# Changing a nanobody against holo-[acyl-carrier-protein] synthase

The target, holo-[acyl-carrier-protein] synthase from Chloroflexota: MKIASGVDLVEIERFESALSRHGNRLLERVFTTAELEEAGNHPASLAARFAAKEAVAKALGTGIGPVSWREIEIRRGSARQPLLSLHGAAAQLSADLGLVHWSISLSHSQETAVAVAFAVGD

The starting nanobody, numbered sequentially along its chain: QVQLVESGGGLVQAGGTLKLSCAASGSLSSINIMAWYRQAPGKQRELVASIGESGYTEYADSVKGRFTISKDNAENTLYLRMNSLKPEDTAVYYCKAMNWNSGRFEDYWGQGTQVTVSS

Structure prediction before any mutation:
Amino acid sequence: MKIASGVDLVEIERFESALSRHGNRLLERVFTTAELEEAGNHPASLAARFAAKEAVAKALGTGIGPVSWREIEIRRGSARQPLLSLHGAAAQLSADLGLVHWSISLSHSQETAVAVAFAVGD
Amino acid sequence: QVQLVESGGGLVQAGGTLKLSCAASGSLSSINIMAWYRQAPGKQRELVASIGESGYTEYADSVKGRFTISKDNAENTLYLRMNSLKPEDTAVYYCKAMNWNSGRFEDYWGQGTQVTVSS
Repeated sequence: MKIASGVDLVEIERFESALSRHGNRLLERVFTTAELEEAGNHPASLAARFAAKEAVAKALGTGIGPVSWREIEIRRGSARQPLLSLHGAAAQLSADLGLVHWSISLSHSQETAVAVAFAVGD
Repeated sequence: QVQLVESGGGLVQAGGTLKLSCAASGSLSSINIMAWYRQAPGKQRELVASIGESGYTEYADSVKGRFTISKDNAENTLYLRMNSLKPEDTAVYYCKAMNWNSGRFEDYWGQGTQVTVSS
């Protein structure tokens, strides 16, 4: 049985500062259109999704670079639960590592967003 | 302040081609993501294709390889070329502009244009 995990913390104020400095190009680089639509005008929700992409990349063992931000997509399920979709290089890497089941969880306070990612395989 | 006007919809037989246009007017400090959505009767509005400031594009799986999104920055116009149309593509197609301004999104929608694909 293979097990992988990742965790990431994002300071919401620093994330908002990065958005202010880099503007729309940062949003376009990191998030899919669906993610932006689902997160709405909630900086904490965007920060939590940012943390989730980092957490998944850590669980994959590479960090962002060999896999891109948009290849790790965090959607909202019908019960508003976070759902992970892997694409491109991220999906291929997950398959190569034999990681077949993923679970993610996101949360935030007023100041910090956190995400954890777990993956298991046979 | 931003107005989006779609055109190019109509009735077409399956296998046919249509080109939708969306003209943007009004004051836009910057437009980041422009997109086409569609809504079939009794269904939720869904993303068809989007294009970002950098030219990066996204497509719904159901239209990949058949539809092409593009924009003309000089004309401030968004396009959707739809090839190999199927009856399942029948819907009202909407143009959307998304702009991130001062920490929040500003969304602008067109009124929609009807596309009907007959078998």

All structures and binding outcomes here are computed predictions, not laboratory measurements.

## S to T at position 50, M to Y at 98, F to A at 105

The binder's S50, in CDR2, hydrogen-bonds to target T33. In CDR3, M98 grazes target T33, L36 and E37, while F105 packs against L27, L36 and G40 and bonds through its backbone to N41. Would this candidate bind less well than the starting design?

Yes, far less well by prediction, so the starting design remains the current lead. No reliable pose emerges. Losing the F105 ring may matter, but the three changes cannot be separated.

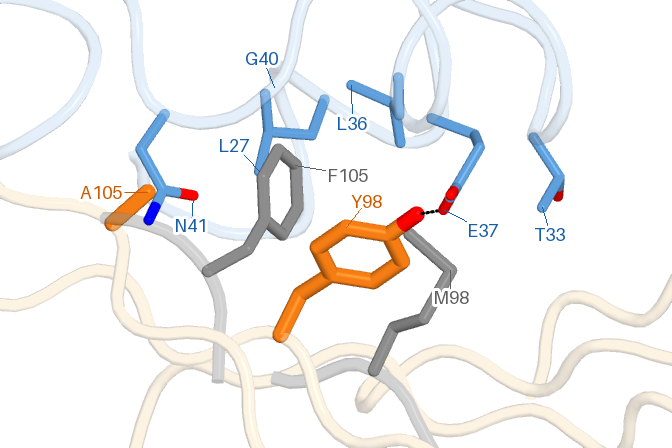
F to A at 105 and M to Y at 98 near target L27, L36 and E37, with old side chains gray, new ones orange and target residues blue. Each close-up shows one of several predicted models, with close polar atoms joined by dashes; the description keeps to bonds found in a majority of the models.

## G to F at position 52

The binder's G52, in CDR2, only brushes target E28. What is this change likely to do to binding?

It is predicted to enhance it greatly, and the candidate becomes the current lead. F52 packs against target E28, probably covering surface that G left open in this setting. The gain comes despite binder E58 losing its salt bridge to target R70.

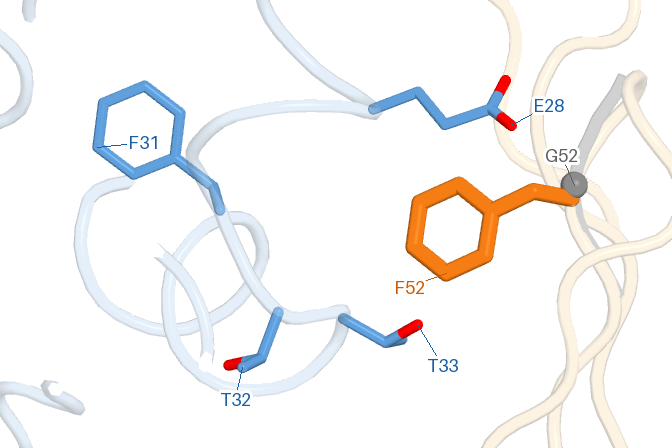
G to F at 52 beside target E28, F31, T32 and T33.

## N to S at position 32, M to R at 98, G to L at 103

The binder's N32, in CDR1, hydrogen-bonds to target N24. M98 rests on target L36, and G103 in CDR3 has no steady partner. Is predicted binding lower or higher afterward?

Higher, and all three changes carry forward. S32 hardly reaches target N24, but R98 bonds to the backbone of L36 and lies against E37, while L103 packs on E16 and L19. A positive charge near E37 and added hydrophobic contact could both help, though neither is isolated.

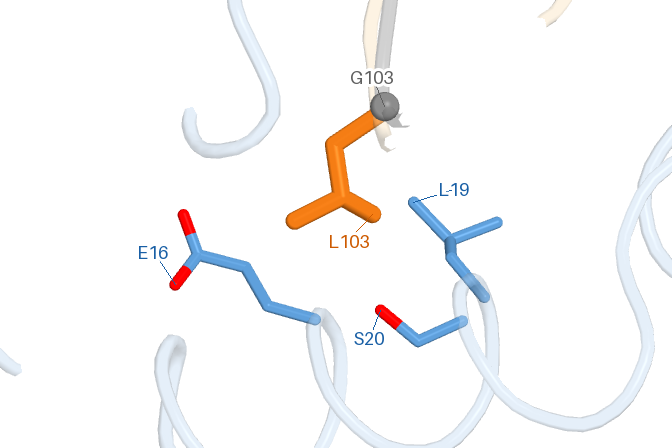
G to L at 103 beside target E16, L19 and S20.

## F to K at position 52, S to R at 54, E to L at 58

In the binder's CDR2, F52 packs on target E28, S54 bonds to E28 through backbone and side chain, and E58 contacts T32 and bonds to T33. Should this candidate count as a downgrade from the current lead?

Yes, a large predicted downgrade, and it is set aside. No dependable pose is found. Positive charges near target E28 look attractive, but may not repay the packing and hydrogen bonds put at risk.

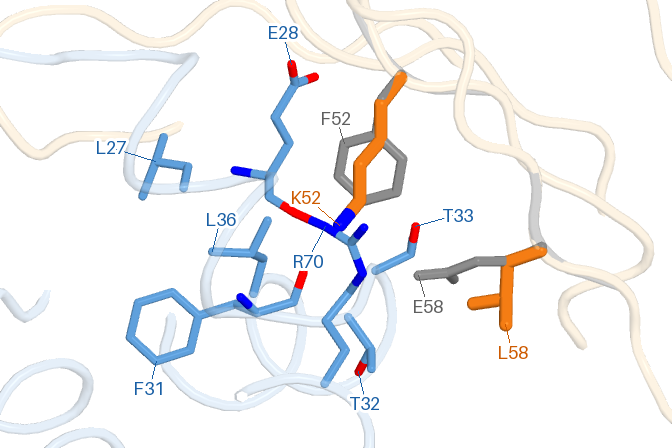
F to K at 52 and E to L at 58, laid onto the earlier pose near target E28, T33 and R70.

## I to V at position 33

The binder's I33, in CDR1, lightly touches target T33 and L36. Would the candidate bind less well than the current lead?

Yes, it is predicted to bind less well and is not kept. V33 grazes only target T33. Binder F52 gains contact with target L36, while framework Y37 stops packing on E37, suggesting that the smaller side chain lets the interface shift unfavorably here.

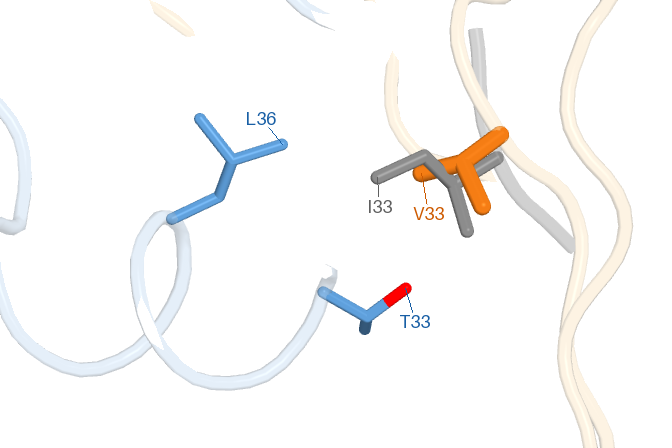
I to V at 33 beside target T33 and L36.

## E to Y at position 53

The binder's E53, in CDR2, packs against and hydrogen-bonds to target N24, and its backbone bonds to E28. What is this change likely to do to binding?

Likely nothing, according to the prediction, so the current lead stays. Y53 keeps the packing and the backbone bond but loses the bond to target N24, while binder R104 gains contact with N41. A backbone bond needs no particular side chain, which may explain the tolerance.

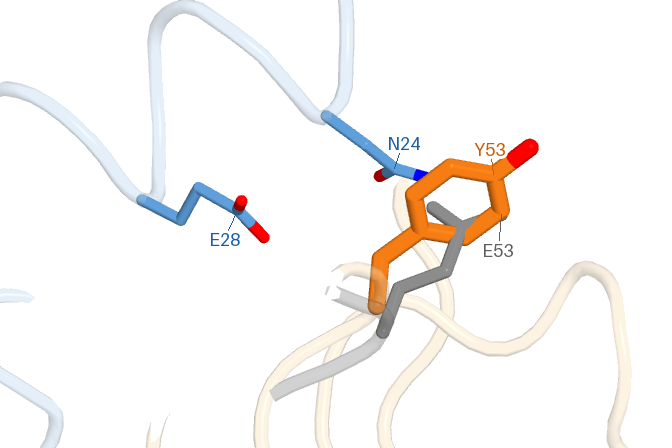
E to Y at 53 beside target N24 and E28.

## F to G at position 52

The binder's F52 lies against target E28. Is predicted binding lower or higher after this change?

Much lower, with no trustworthy pose, and F52 stays. With its present neighbors, the ring appears to supply packing that this interface depends on.

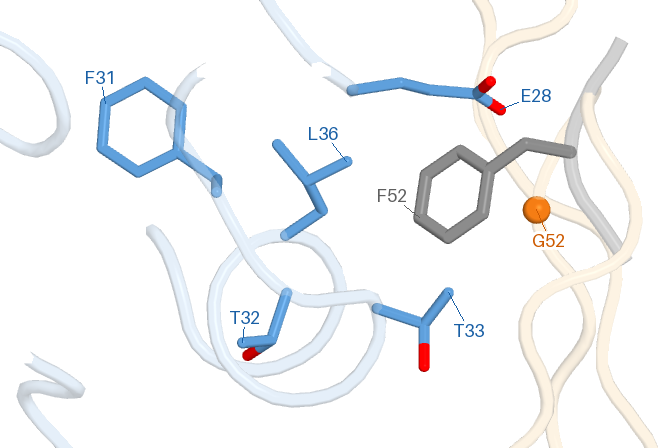
F to G at 52 near target E28, T33 and L36.

## F to R at position 105

In the current lead, the binder's F105 makes a backbone hydrogen bond to target N41. Should this candidate be considered a downgrade?

Yes, a steep one in predicted binding, and it is dropped. R105 packs on target G40, but the N41 bond disappears, as does the backbone bond from binder S54 to target E28. A flexible, charged side chain probably seats CDR3 poorly beside this leucine-rich surface.

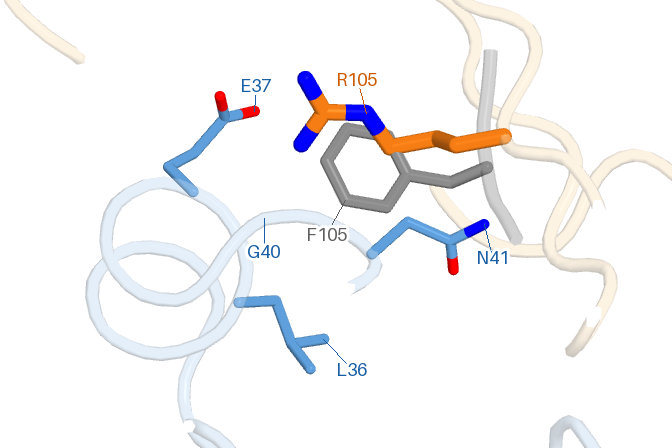
F to R at 105 near target L36, G40 and N41.

## F to Q at position 52, K to R at 96, F to W at 105

The binder's F52 packs on target E28, K96 in CDR3 forms a salt bridge with E37, and F105 bonds to N41. Would this candidate bind less well than the current lead?

Yes, far less well in the prediction, and none of it is kept. No convincing pose forms. R preserves the charge and W the aromatic character, but both are bulkier, and the ring at 52 is lost too. Any of these could be responsible.

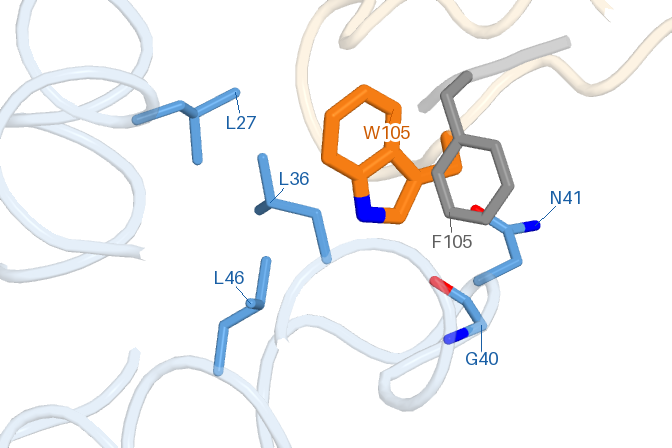
F to W at 105 near target L27, L36, N41 and L46.

## S to H at position 54, L to Q at 103, F to L at 105

The binder's S54 bonds to target E28, L103 packs on E16 and L19, and F105 bonds to N41. What are these changes likely to do to binding?

They are expected to diminish it sharply, so the current lead stands. H54 keeps both bonds to target E28 and adds packing on R25 and E28. However, Q103 has no steady contact, and L105 touches N41 without the backbone bond. The contacts point toward CDR3 as the likelier cause.

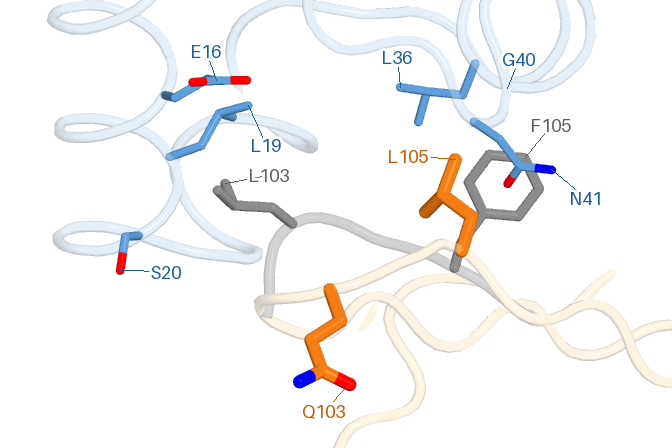
F to L at 105 and L to Q at 103 near target E16, L19 and N41.

## S to D at position 50, S to Q at 54, L to F at 103

The binder's S50 bonds to target T33, S54 bonds to E28, and L103 rests on E16 and L19. Is predicted binding lower or higher afterward?

Far lower, and the candidate is discarded. Without a reliable pose, the cause is uncertain. All three side chains grow, and D50 brings negative charge toward an already acidic surface, so crowding and repulsion are both plausible.

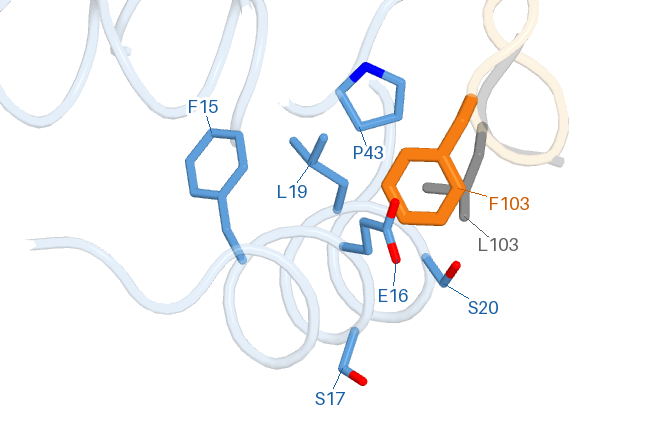
L to F at 103 near target E16, L19 and P43.

## F to V at position 105

The binder's F105 is tied to target N41 through its backbone. Does this candidate rank as a downgrade from the current lead?

Yes, a large predicted downgrade, so F105 stays. V105 packs on target N41 without the hydrogen bond. Binder Y37 also loses its packing on target E37, and S54 its backbone bond to E28. Hydrophobicity alone seems insufficient, and the size and shape of F may help position the whole binder.

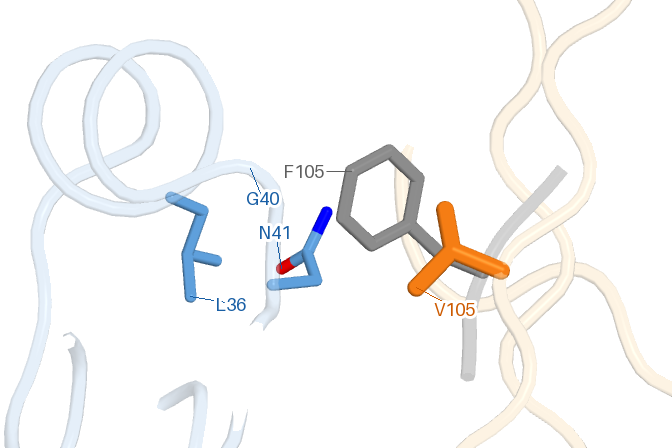
F to V at 105 near target L36, G40 and N41.

## F to L at position 52, E to D at 53, E to P at 58

The binder's F52 packs on target E28, E53 bonds to N24 and E28, and E58 bonds to T33. Would this candidate bind less well than the current lead?

Yes, it is predicted to bind much less well and goes no further. No credible pose appears. P cannot reproduce the side-chain bonds of E58 and may distort the strand, though the two shortened side chains could share the blame.

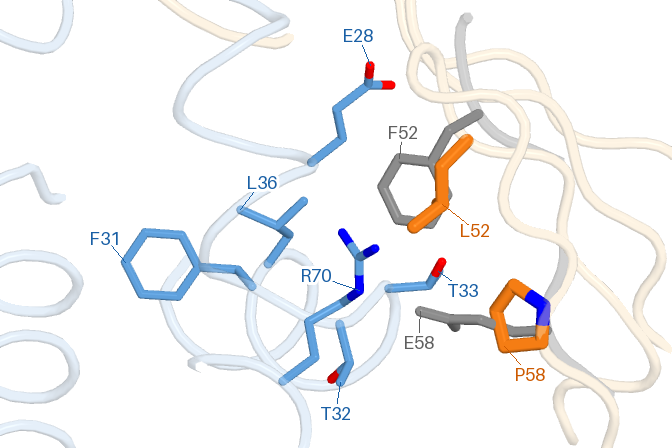
F to L at 52 and E to P at 58, laid onto the earlier pose near target E28, T33 and R70.

## I to V at position 33, F to G at 52, E to Y at 53

The binder's I33 grazes target T33 and L36, F52 packs on E28, and E53 bonds to N24 and E28. What are these changes likely to do to binding together?

They are predicted to enhance it, and this becomes the current lead, although singly they were worse, far worse and neutral, respectively. V33 now packs on target T33, L36 and E37. G52 only brushes the target, while Y53 packs on both N24 and E28 and keeps the backbone bond.

Elsewhere, binder L47 and S50 lose their hold on target T33, K96 packs on E37, and E58 reaches A34 while nearing the like-charged E73. Plausibly, Y53 takes over from the ring at 52, and the freed space lets V33 settle closer.

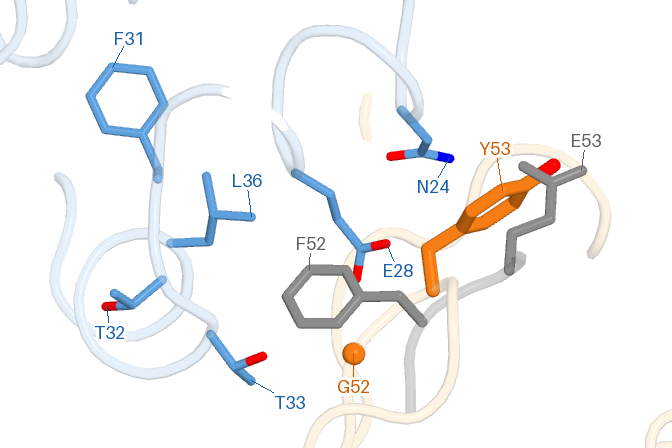
E to Y at 53 and F to G at 52 near target N24, E28 and T33.

## S to K at position 50, S to G at 102, F to L at 105

The binder's S50 now just brushes target T33, and S102 in CDR3 brushes S20. F105 packs on target L27, N41 and L46, with a backbone-to-backbone bond to N41. Is predicted binding lower or higher afterward?

Much lower, with no dependable pose, so the current lead is retained. Losing F105 fits the earlier results, but a long K50 or a more flexible G102 could also contribute.

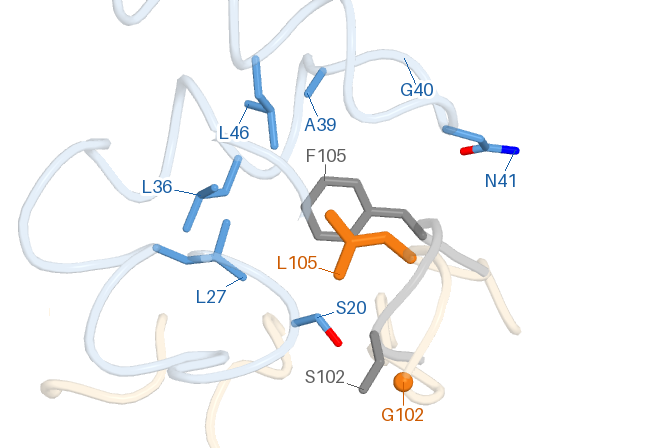
F to L at 105 and S to G at 102, laid onto the earlier pose near target S20, L27, N41 and L46.

## L to I at position 28, M to L at 34, N to K at 99

The binder's L28 and M34, in CDR1, and N99, in CDR3, have no steady contact with the target. Should this candidate be considered a downgrade?

No, it is a predicted upgrade, and all three changes are kept. The new residues make no steady contact either, so contacts do not explain the gain. An indirect effect on loop shape is possible.

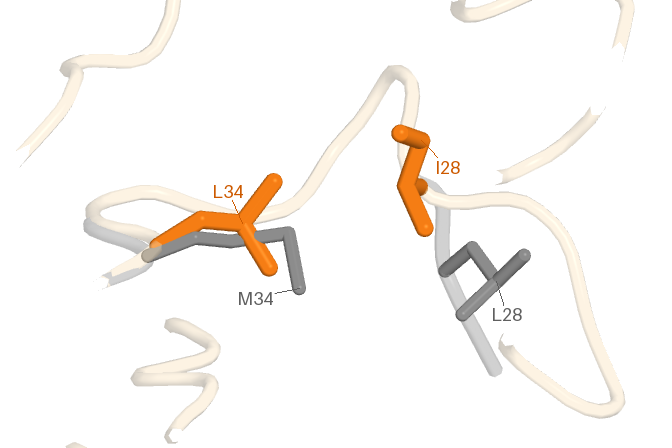
L to I at 28 and M to L at 34, with no target residue close enough to draw.

## What this target wants from a binder

This last candidate is the best overall, with a confidently modelled interface and far better predicted binding than the starting design.

Its sequence: QVQLVESGGGLVQAGGTLKLSCAASGSISSISVLAWYRQAPGKQRELVASIGYSGYTEYADSVKGRFTISKDNAENTLYLRMNSLKPEDTAVYYCKARKWNSLRFEDYWGQGTQVTVSS

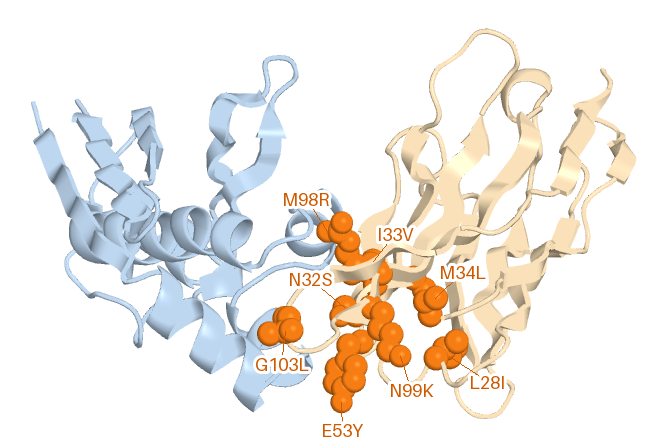
The final complex, with the target pale blue, the binder pale orange and side chains that differ from the start as orange spheres.

The predictions favor aromatic side chains in CDR3 against the target's hydrophobic patch. Binder F105 packs on target L27, N41 and L46 and pairs with the N41 backbone. W100, never varied, covers target L19, L27 and P43.

Around target E37, the favored design offers positive charge and hydrogen-bond donors. Binder K96 forms the salt bridge, Y37 adds a hydrogen bond, and R98 bonds to target N41 and the backbones of L36 and A39.

At target E28, the predictions favor an aromatic ring in CDR2: either F52, or Y53 together with G52 and V33, the latter packing on target T33, L36 and E37. Small polar residues complete this side, with binder S54 bonding to target E28, and S30 and S32 to N24.

The predictions argue against replacing F105, where R and V each cost heavily alone, and against removing the ring at 52 without compensating changes nearby. Larger residues at binder position 50 and replacements at 54 or 58 appear only in poorly ranked combinations, so those warnings are less certain. A change that is unfavorable alone can still belong to a favored combination.